The target is a bacterial DUF4253 domain-containing protein, possibly a single domain of it: MKVPTKNPYEVLGYFGMGGYNDCPLPAEQIAVAKYWYEKHGAVPAVITYDEIEFYVEKPVQTFEEAKKLAVEHYAFCYDIVDQCYGTFEKLADGLYKNIQWYFWWD

The starting binder is a nanobody (VHH), numbered sequentially rather than by an antibody scheme: QVQLVESGGGLVQPGRSLRLSCAASGYNVGNNRMAWYRQAPGKQRELVASIRFRDRTEYADSVKGRFTISRDNGKNTVYLQMNSLKPEDTAVYYCNVPIIDYWGQGTQVTVSS

Predicted structure:
Amino acid sequence: MKVPTKNPYEVLGYFGMGGYNDCPLPAEQIAVAKYWYEKHGAVPAVITYDEIEFYVEKPVQTFEEAKKLAVEHYAFCYDIVDQCYGTFEKLADGLYKNIQWYFWWD
Amino acid sequence: QVQLVESGGGLVQPGRSLRLSCAASGYNVGNNRMAWYRQAPGKQRELVASIRFRDRTEYADSVKGRFTISRDNGKNTVYLQMNSLKPEDTAVYYCNVPIIDYWGQGTQVTVSS
């Protein structure tokens, strides 16, 4: 699907996912995605009704940065820790130098 | 630098099995999306199987029940187990990293009597 936007993070507004459980509303998703785009070159690459995958142009290069990023990911998506990785440290390990981020809401 | 090295292709008789391997470097196959595609002469490249976060898998209808995608994170390798091979499975099989649209060189599978 092609959408008419110059800002990759705005694509989240066209798909309308969210608004259930702890999944952020589209406007909140766009705000967070804009922040990550500016810091990491992260852009949405796969969007479904309950999943988002990002391509990350500038992945974190240290484990300390990965731990800080893991806190941000948890705030965006509790399920990625609570139901998937299990701990912040495991999430941080998954983020370290990784060009792909994954989010899922139950 | 991402590299994907496919192996395990060959000539086999119908009904036999092959196991393809895709050894990755410069990219962690762990929880990330990986795919196998194939292309027969004169046809478009088609998705065969994909594996993503938490080992969730998808298969083309033509291979369901016969092919299995899997991975070994310790070896950073993705597999395609191909059972009950048919002549129509003859193709070059490619390992793919969808998020960056990166492709291996491919490995030939030929199924003939």

All structures and binding changes here came from computational prediction, and none was measured in the lab.

Step 1 changed the binder's Asn32 to Asp in CDR1, which was predicted to diminish binding. Neither this variant nor the starting design could be placed reliably on the target, so no contact accounted for the cost of the added negative charge.

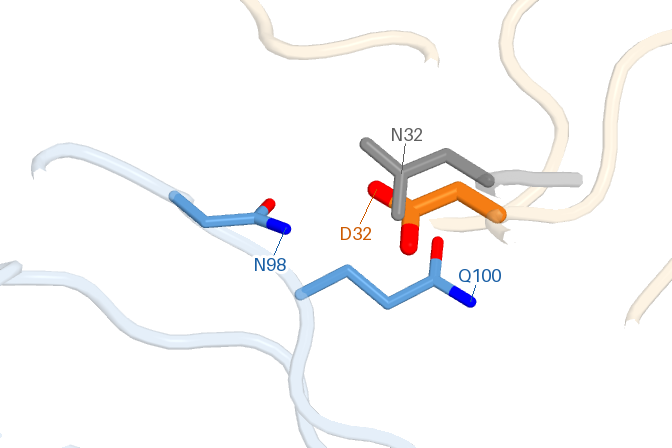
Asn32 to Asp near target Asn98 and Gln100, with the old side chain gray, the new one orange and target residues blue. Here and below, any dashes link polar atoms that lie close in one sampled model; some don't hold up in repeat predictions, and the text doesn't count them.

In step 2, Arg33 to Lys in CDR1, the modelled interface deteriorated. Lysine keeps the positive charge but offers fewer hydrogen-bond donors. With both poses uncertain, that difference could not be tied to any target residue.

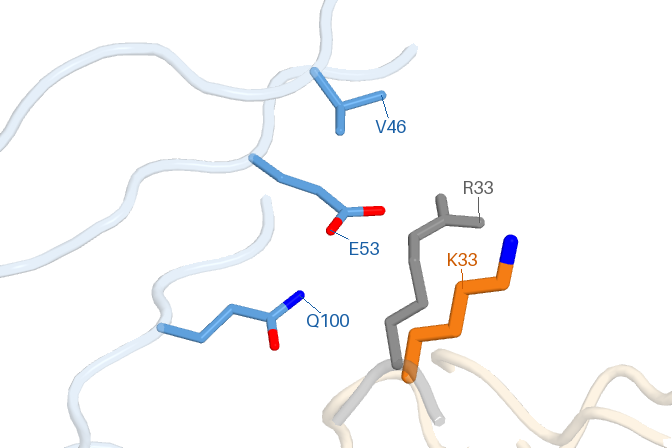
Arg33 to Lys, with target Val46, Glu53 and Gln100.

Step 3 paired Asn32 to Phe in CDR1 with Ile99 to Leu in CDR3, and predicted binding fell. An added aromatic ring and a reshaped aliphatic side chain left the binding mode unresolved, and their effects could not be separated.

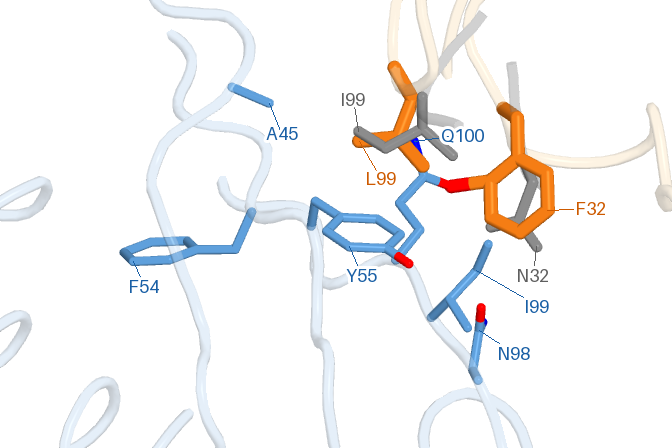
Asn32 to Phe and Ile99 to Leu, with target Ala45, Phe54, Tyr55 and Asn98 through Gln100.

Step 4 made two CDR2 substitutions, Phe53 to Ile and Arg54 to Gly, which together were expected to diminish binding. The loop gave up a ring and a positive charge, but there was still no dependable pose to interpret. The starting design remained the baseline.

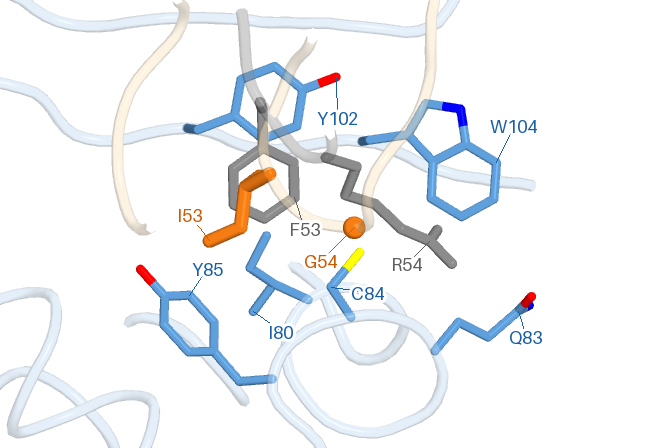
Phe53 to Ile and Arg54 to Gly, with target Ile80, Gln83, Cys84, Tyr85, Tyr102 and Trp104.

With Tyr27 to His and Asn32 to Met, both in CDR1, step 5 improved the modelled interface. A well-defined pose emerged. His27 hydrogen-bonded to the backbone of target Lys97 and rested against target Ile99, while Met32 lay along target Asn98, Ile99 and Gln100. A compact polar ring and a flexible hydrophobic chain seemed to suit this loop's mix of exposed backbone and nonpolar surface, although neither could be credited alone. The pair became the baseline.

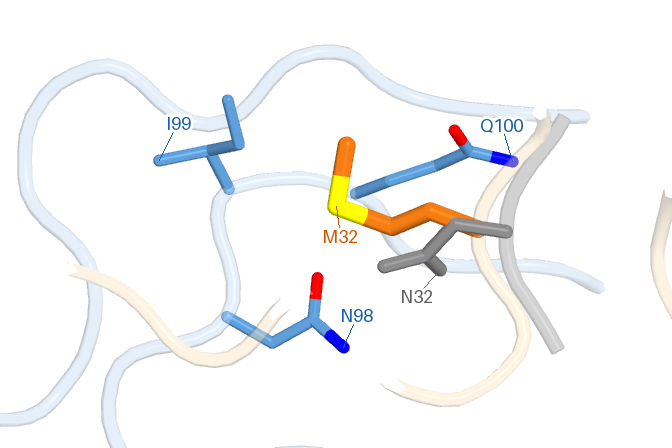
Asn32 to Met, with target Asn98, Ile99 and Gln100.

Step 6 shortened the binder's Glu58 to Asp in CDR2 and was predicted to diminish binding. Glu58 had made no consistent contact with the target, yet the pose became uncertain without it. The contacts did not explain this.

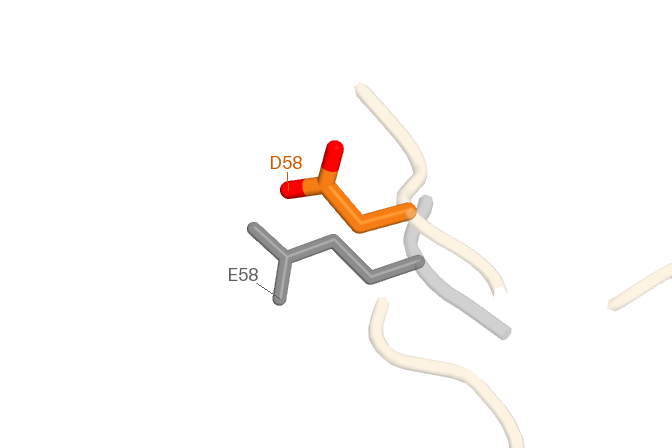
Glu58 to Asp, with no target residue close enough to draw.

Phe53 to Tyr in CDR2 followed in step 7, and the modelled interface deteriorated. The phenylalanine had nestled among the target's helical Ile80, Cys84 and Tyr85 and its strand residue Tyr102. Tyrosine kept target Tyr102 but left the helical residues, touching target Glu53 and Gln100 and hydrogen-bonding to the latter's backbone. The hydroxyl apparently drew the ring out of a hydrophobic patch, a loss the new bond did not repay.

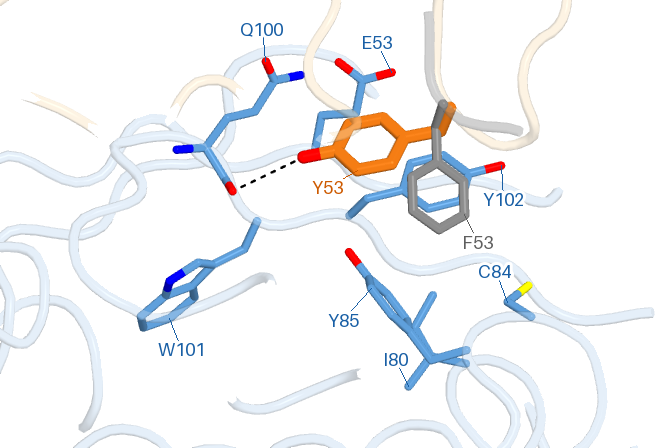
Phe53 to Tyr, with target Glu53, Ile80, Cys84, Tyr85, Gln100 and Tyr102.

Step 8 trimmed Ile100 to Ala in CDR3, which was predicted to boost binding. Isoleucine had touched target Tyr55 and Ile99, whereas alanine touched only Tyr55. The binder's Tyr102 now reached target Ile99, and its Asn31 lost a hydrogen bond to target Tyr85. The smaller side chain may have made room for its neighbour to settle against the target. Ala100 was carried forward.

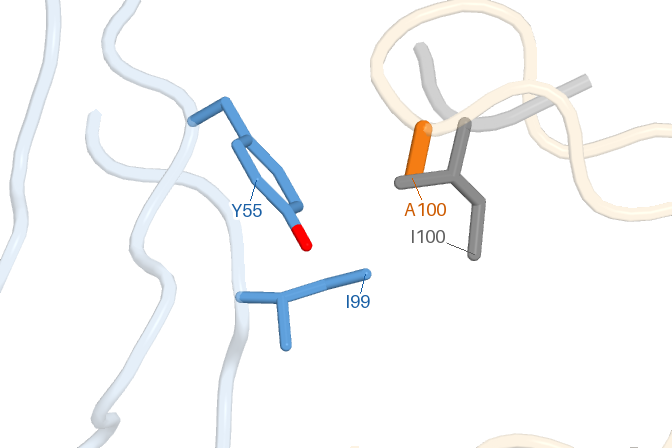
Ile100 to Ala, with target Tyr55 and Ile99.

Step 9 combined Asn28 to Thr in CDR1, Arg52 to Lys in CDR2 and Pro98 to Val in CDR3, and the modelled interface improved. The pose shifted. Asn28 had hydrogen-bonded to the target backbone at Asp93, Gly94, Tyr96 and Lys97 and engaged Asn98, but Thr28 made no lasting contact. Lys52 preserved the salt bridge to target Glu51 and also packed against it. Val98 grazed target Val46, where proline had no regular partner.

Elsewhere, the binder's His27 gained packing with target Asn98 and a hydrogen bond to the backbone of target Ile99, and the Asn31 backbone bonded to target Gln100. Binder Gly30 and Met32 let go of target Asn98, and Arg54 stopped leaning on target Cys84. The gain perhaps reflected a better overall seating, with no single substitution isolated as its cause. All three entered the baseline.

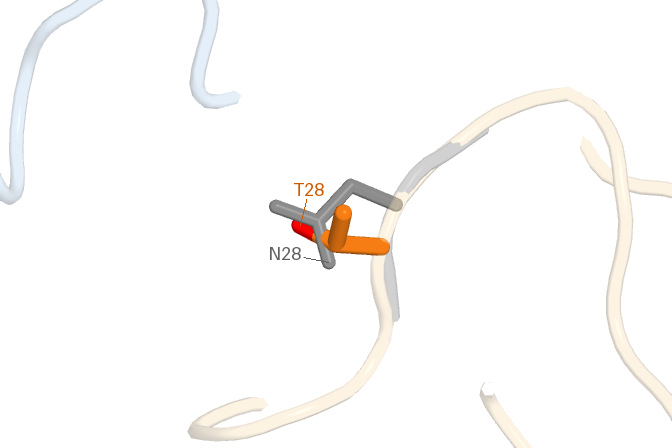
Asn28 to Thr, with the old binder laid onto the new pose and no target residue close enough to draw.

In step 10, Arg33 to Tyr in CDR1 was predicted to diminish binding sharply. The arginine had formed salt bridges with target Glu51 and Glu53, packed against target Val46 and Glu53, and bonded through its backbone to target Gln100. With tyrosine, no reliable pose remained. A neutral, rigid ring was probably a poor replacement for a long cation between two carboxylates.

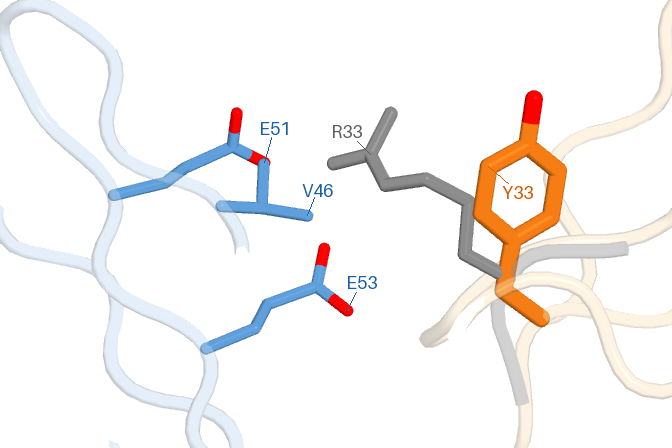
Arg33 to Tyr, with target Val46, Glu51 and Glu53.

Step 11 lengthened two side chains, Asn31 to Gln in CDR1 and Val98 to Ile in CDR3, and the modelled interface deteriorated severely. The binder could no longer be placed with confidence. Asn31 had bonded to target Gln100 through its backbone and Val98 had only brushed target Val46, so these contacts said little about why such modest changes cost so much.

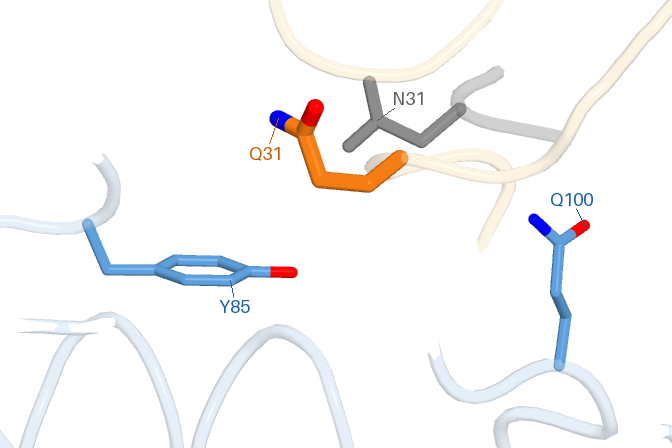
Asn31 to Gln, with target Tyr85 and Gln100.

Predicted binding also declined in step 12, Asp101 to Leu in CDR3. Neither side chain held a persistent target contact, but the binder's Arg33 lost its backbone hydrogen bond to target Gln100. The aspartate may have helped indirectly, by supporting the binder's loop conformation.

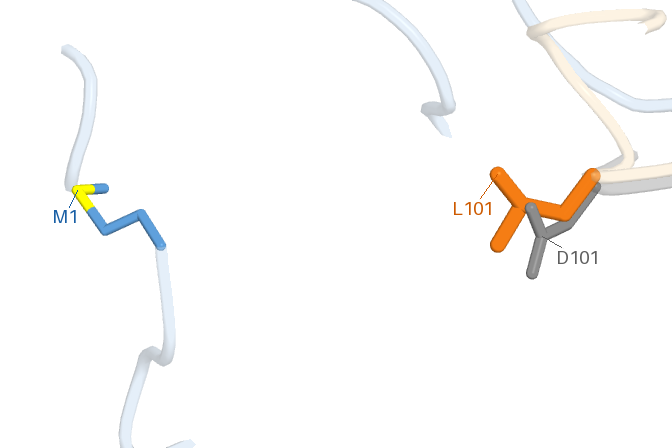
Asp101 to Leu, with target Met1.

Step 13 brought together Asn31 to Gly, Phe53 to Leu and Val98 to Tyr, one in each CDR, for a large drop in predicted binding. The pose became indeterminate. Glycine could have loosened the backbone that bonded to target Gln100, leucine might have underfilled the patch around target Ile80 and Tyr85, and tyrosine might have crowded target Val46. Their individual effects remained unknown.

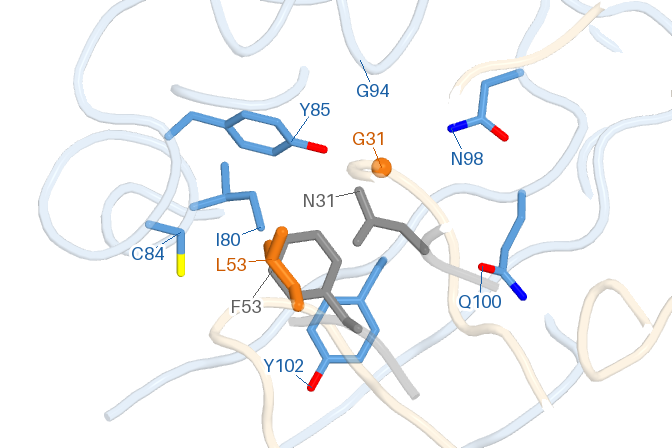
Phe53 to Leu and Asn31 to Gly, with target Ile80, Cys84, Tyr85, Gly94, Asn98, Gln100 and Tyr102.

Step 14, His27 to Trp in CDR1, made the modelled interface deteriorate. Tryptophan still touched target Ile99, but lacked histidine's hydrogen bonds to the backbone of target Lys97 and Ile99 and its packing with Asn98. The backbone bonds from binder Asn31 and Arg33 to target Gln100 also disappeared, as did a bond from binder Tyr102 to target Tyr55. The bulkier ring likely kept CDR1 from lying close to the target loop.

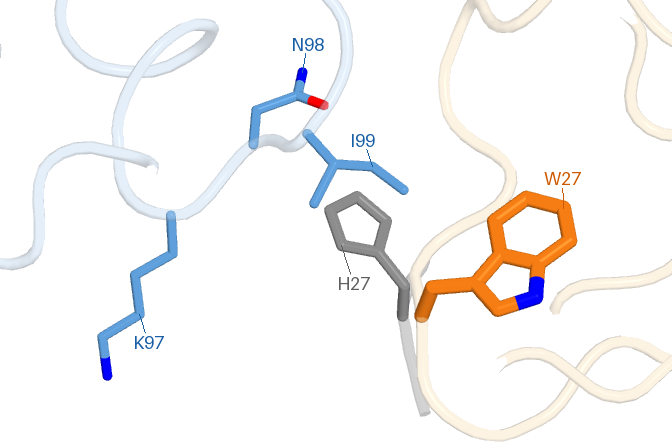
His27 to Trp, with target Lys97, Asn98 and Ile99.

Met32 to Gln in CDR1 and Arg54 to Glu in CDR2 made up step 15, which was expected to diminish binding. Gln32 gained a hydrogen bond to target Asn98 and stayed against Gln100, but gave up methionine's contact with target Ile99. Arg54 had donated a hydrogen bond to the backbone of target Gln83; glutamate, normally only an acceptor, merely skimmed Gln83 and Cys84. Bonds from binder His27 to target Lys97 and from binder Tyr102 to target Tyr55 were lost too. Either substitution could have been responsible.

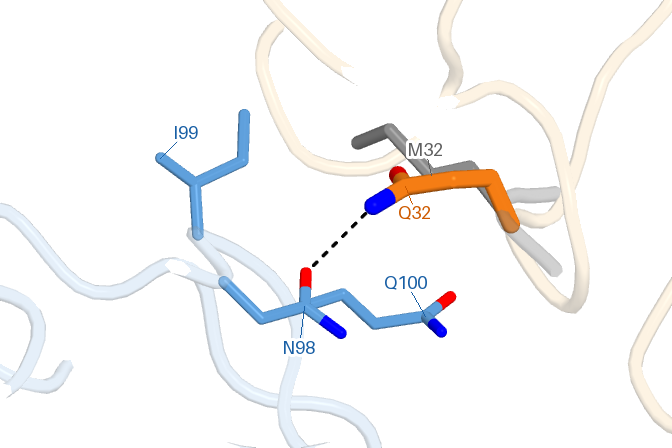
Met32 to Gln, with target Asn98, Ile99 and Gln100.

In step 16, His27 to Trp in CDR1 was joined by Val98 to Thr and Asp101 to Glu in CDR3, and the modelled interface deteriorated greatly. No trustworthy pose survived. Trp27 alone had been less damaging, which suggested that a polar group near target Val46, the longer acid at binder position 101, or both added to the loss.

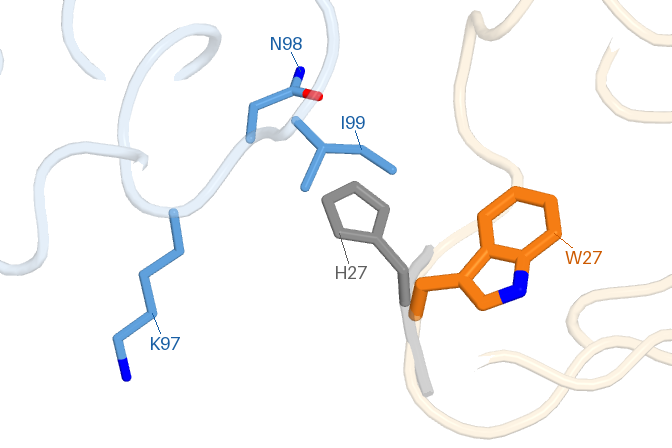
His27 to Trp, with the variant laid onto the earlier design's pose beside target Lys97, Asn98 and Ile99.

Step 17 changed Gly30 to Ser in CDR1 and was predicted to boost binding. Neither residue contacted the target consistently. The binder's His27 exchanged its bond to the backbone of target Lys97 for one to target Asn98, and binder Ile99 gained packing against target Ile99, while binder Tyr102 lost its bond to target Tyr55. Serine may have steadied the loop by restricting its backbone. It was kept.

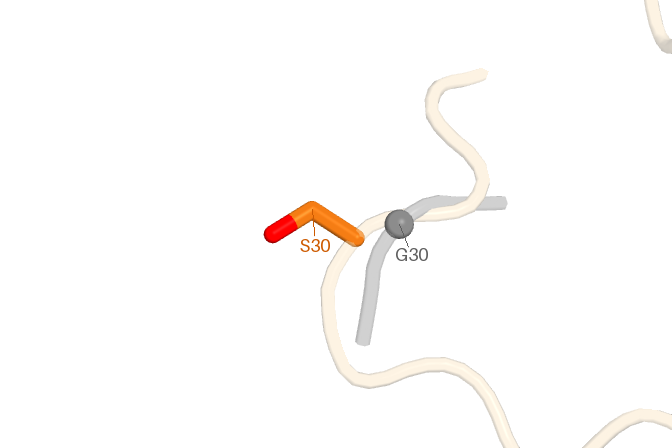
Gly30 to Ser, with no target residue close enough to draw.

That baseline was the best design overall, with a confidently modelled interface and far stronger predicted binding than the start. It carried His27, Thr28, Ser30, Met32, Lys52, Val98 and Ala100: QVQLVESGGGLVQPGRSLRLSCAASGHTVSNMRMAWYRQAPGKQRELVASIKFRDRTEYADSVKGRFTISRDNGKNTVYLQMNSLKPEDTAVYYCNVVIADYWGQGTQVTVSS

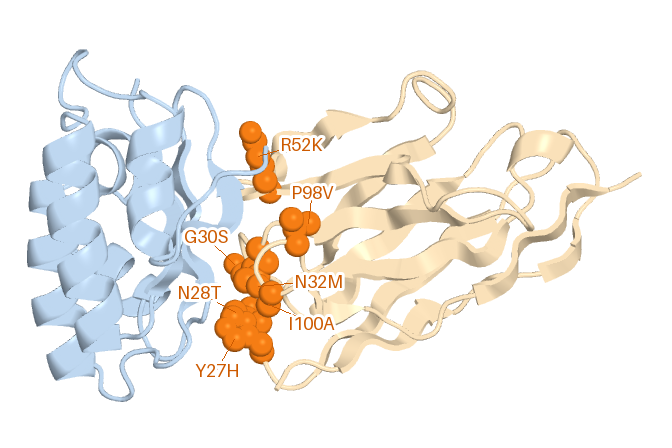
The final complex, with the target pale blue, the binder pale orange and side chains that differ from the start as orange spheres.

The predictions favored a binder that met three features of this target. The acidic strand residues Glu51 and Glu53 called for positive charge, supplied by binder Arg33 and Lys52. The helical patch of Ile80, Cys84 and Tyr85, together with target Tyr102, suited a nonpolar ring at binder position 53, with Arg54 donating a hydrogen bond to the nearby target Gln83 backbone. The target's stretch from Asn98 to Gln100 suited a compact hydrogen-bonding His27, a flexible hydrophobic Met32 and backbone bonds from binder positions 31 and 33. In CDR3, binder Ile99 covered target Ala45, Tyr55, Ile99 and Gln100, and a small Ala100 sufficed against Tyr55.

The predictions disfavored tryptophan at binder position 27, tyrosine at 33 and an added hydroxyl at 53. They also favored keeping Glu58 and Asp101, and preferred Ser30 to glycine, although none of these held a steady contact with the target.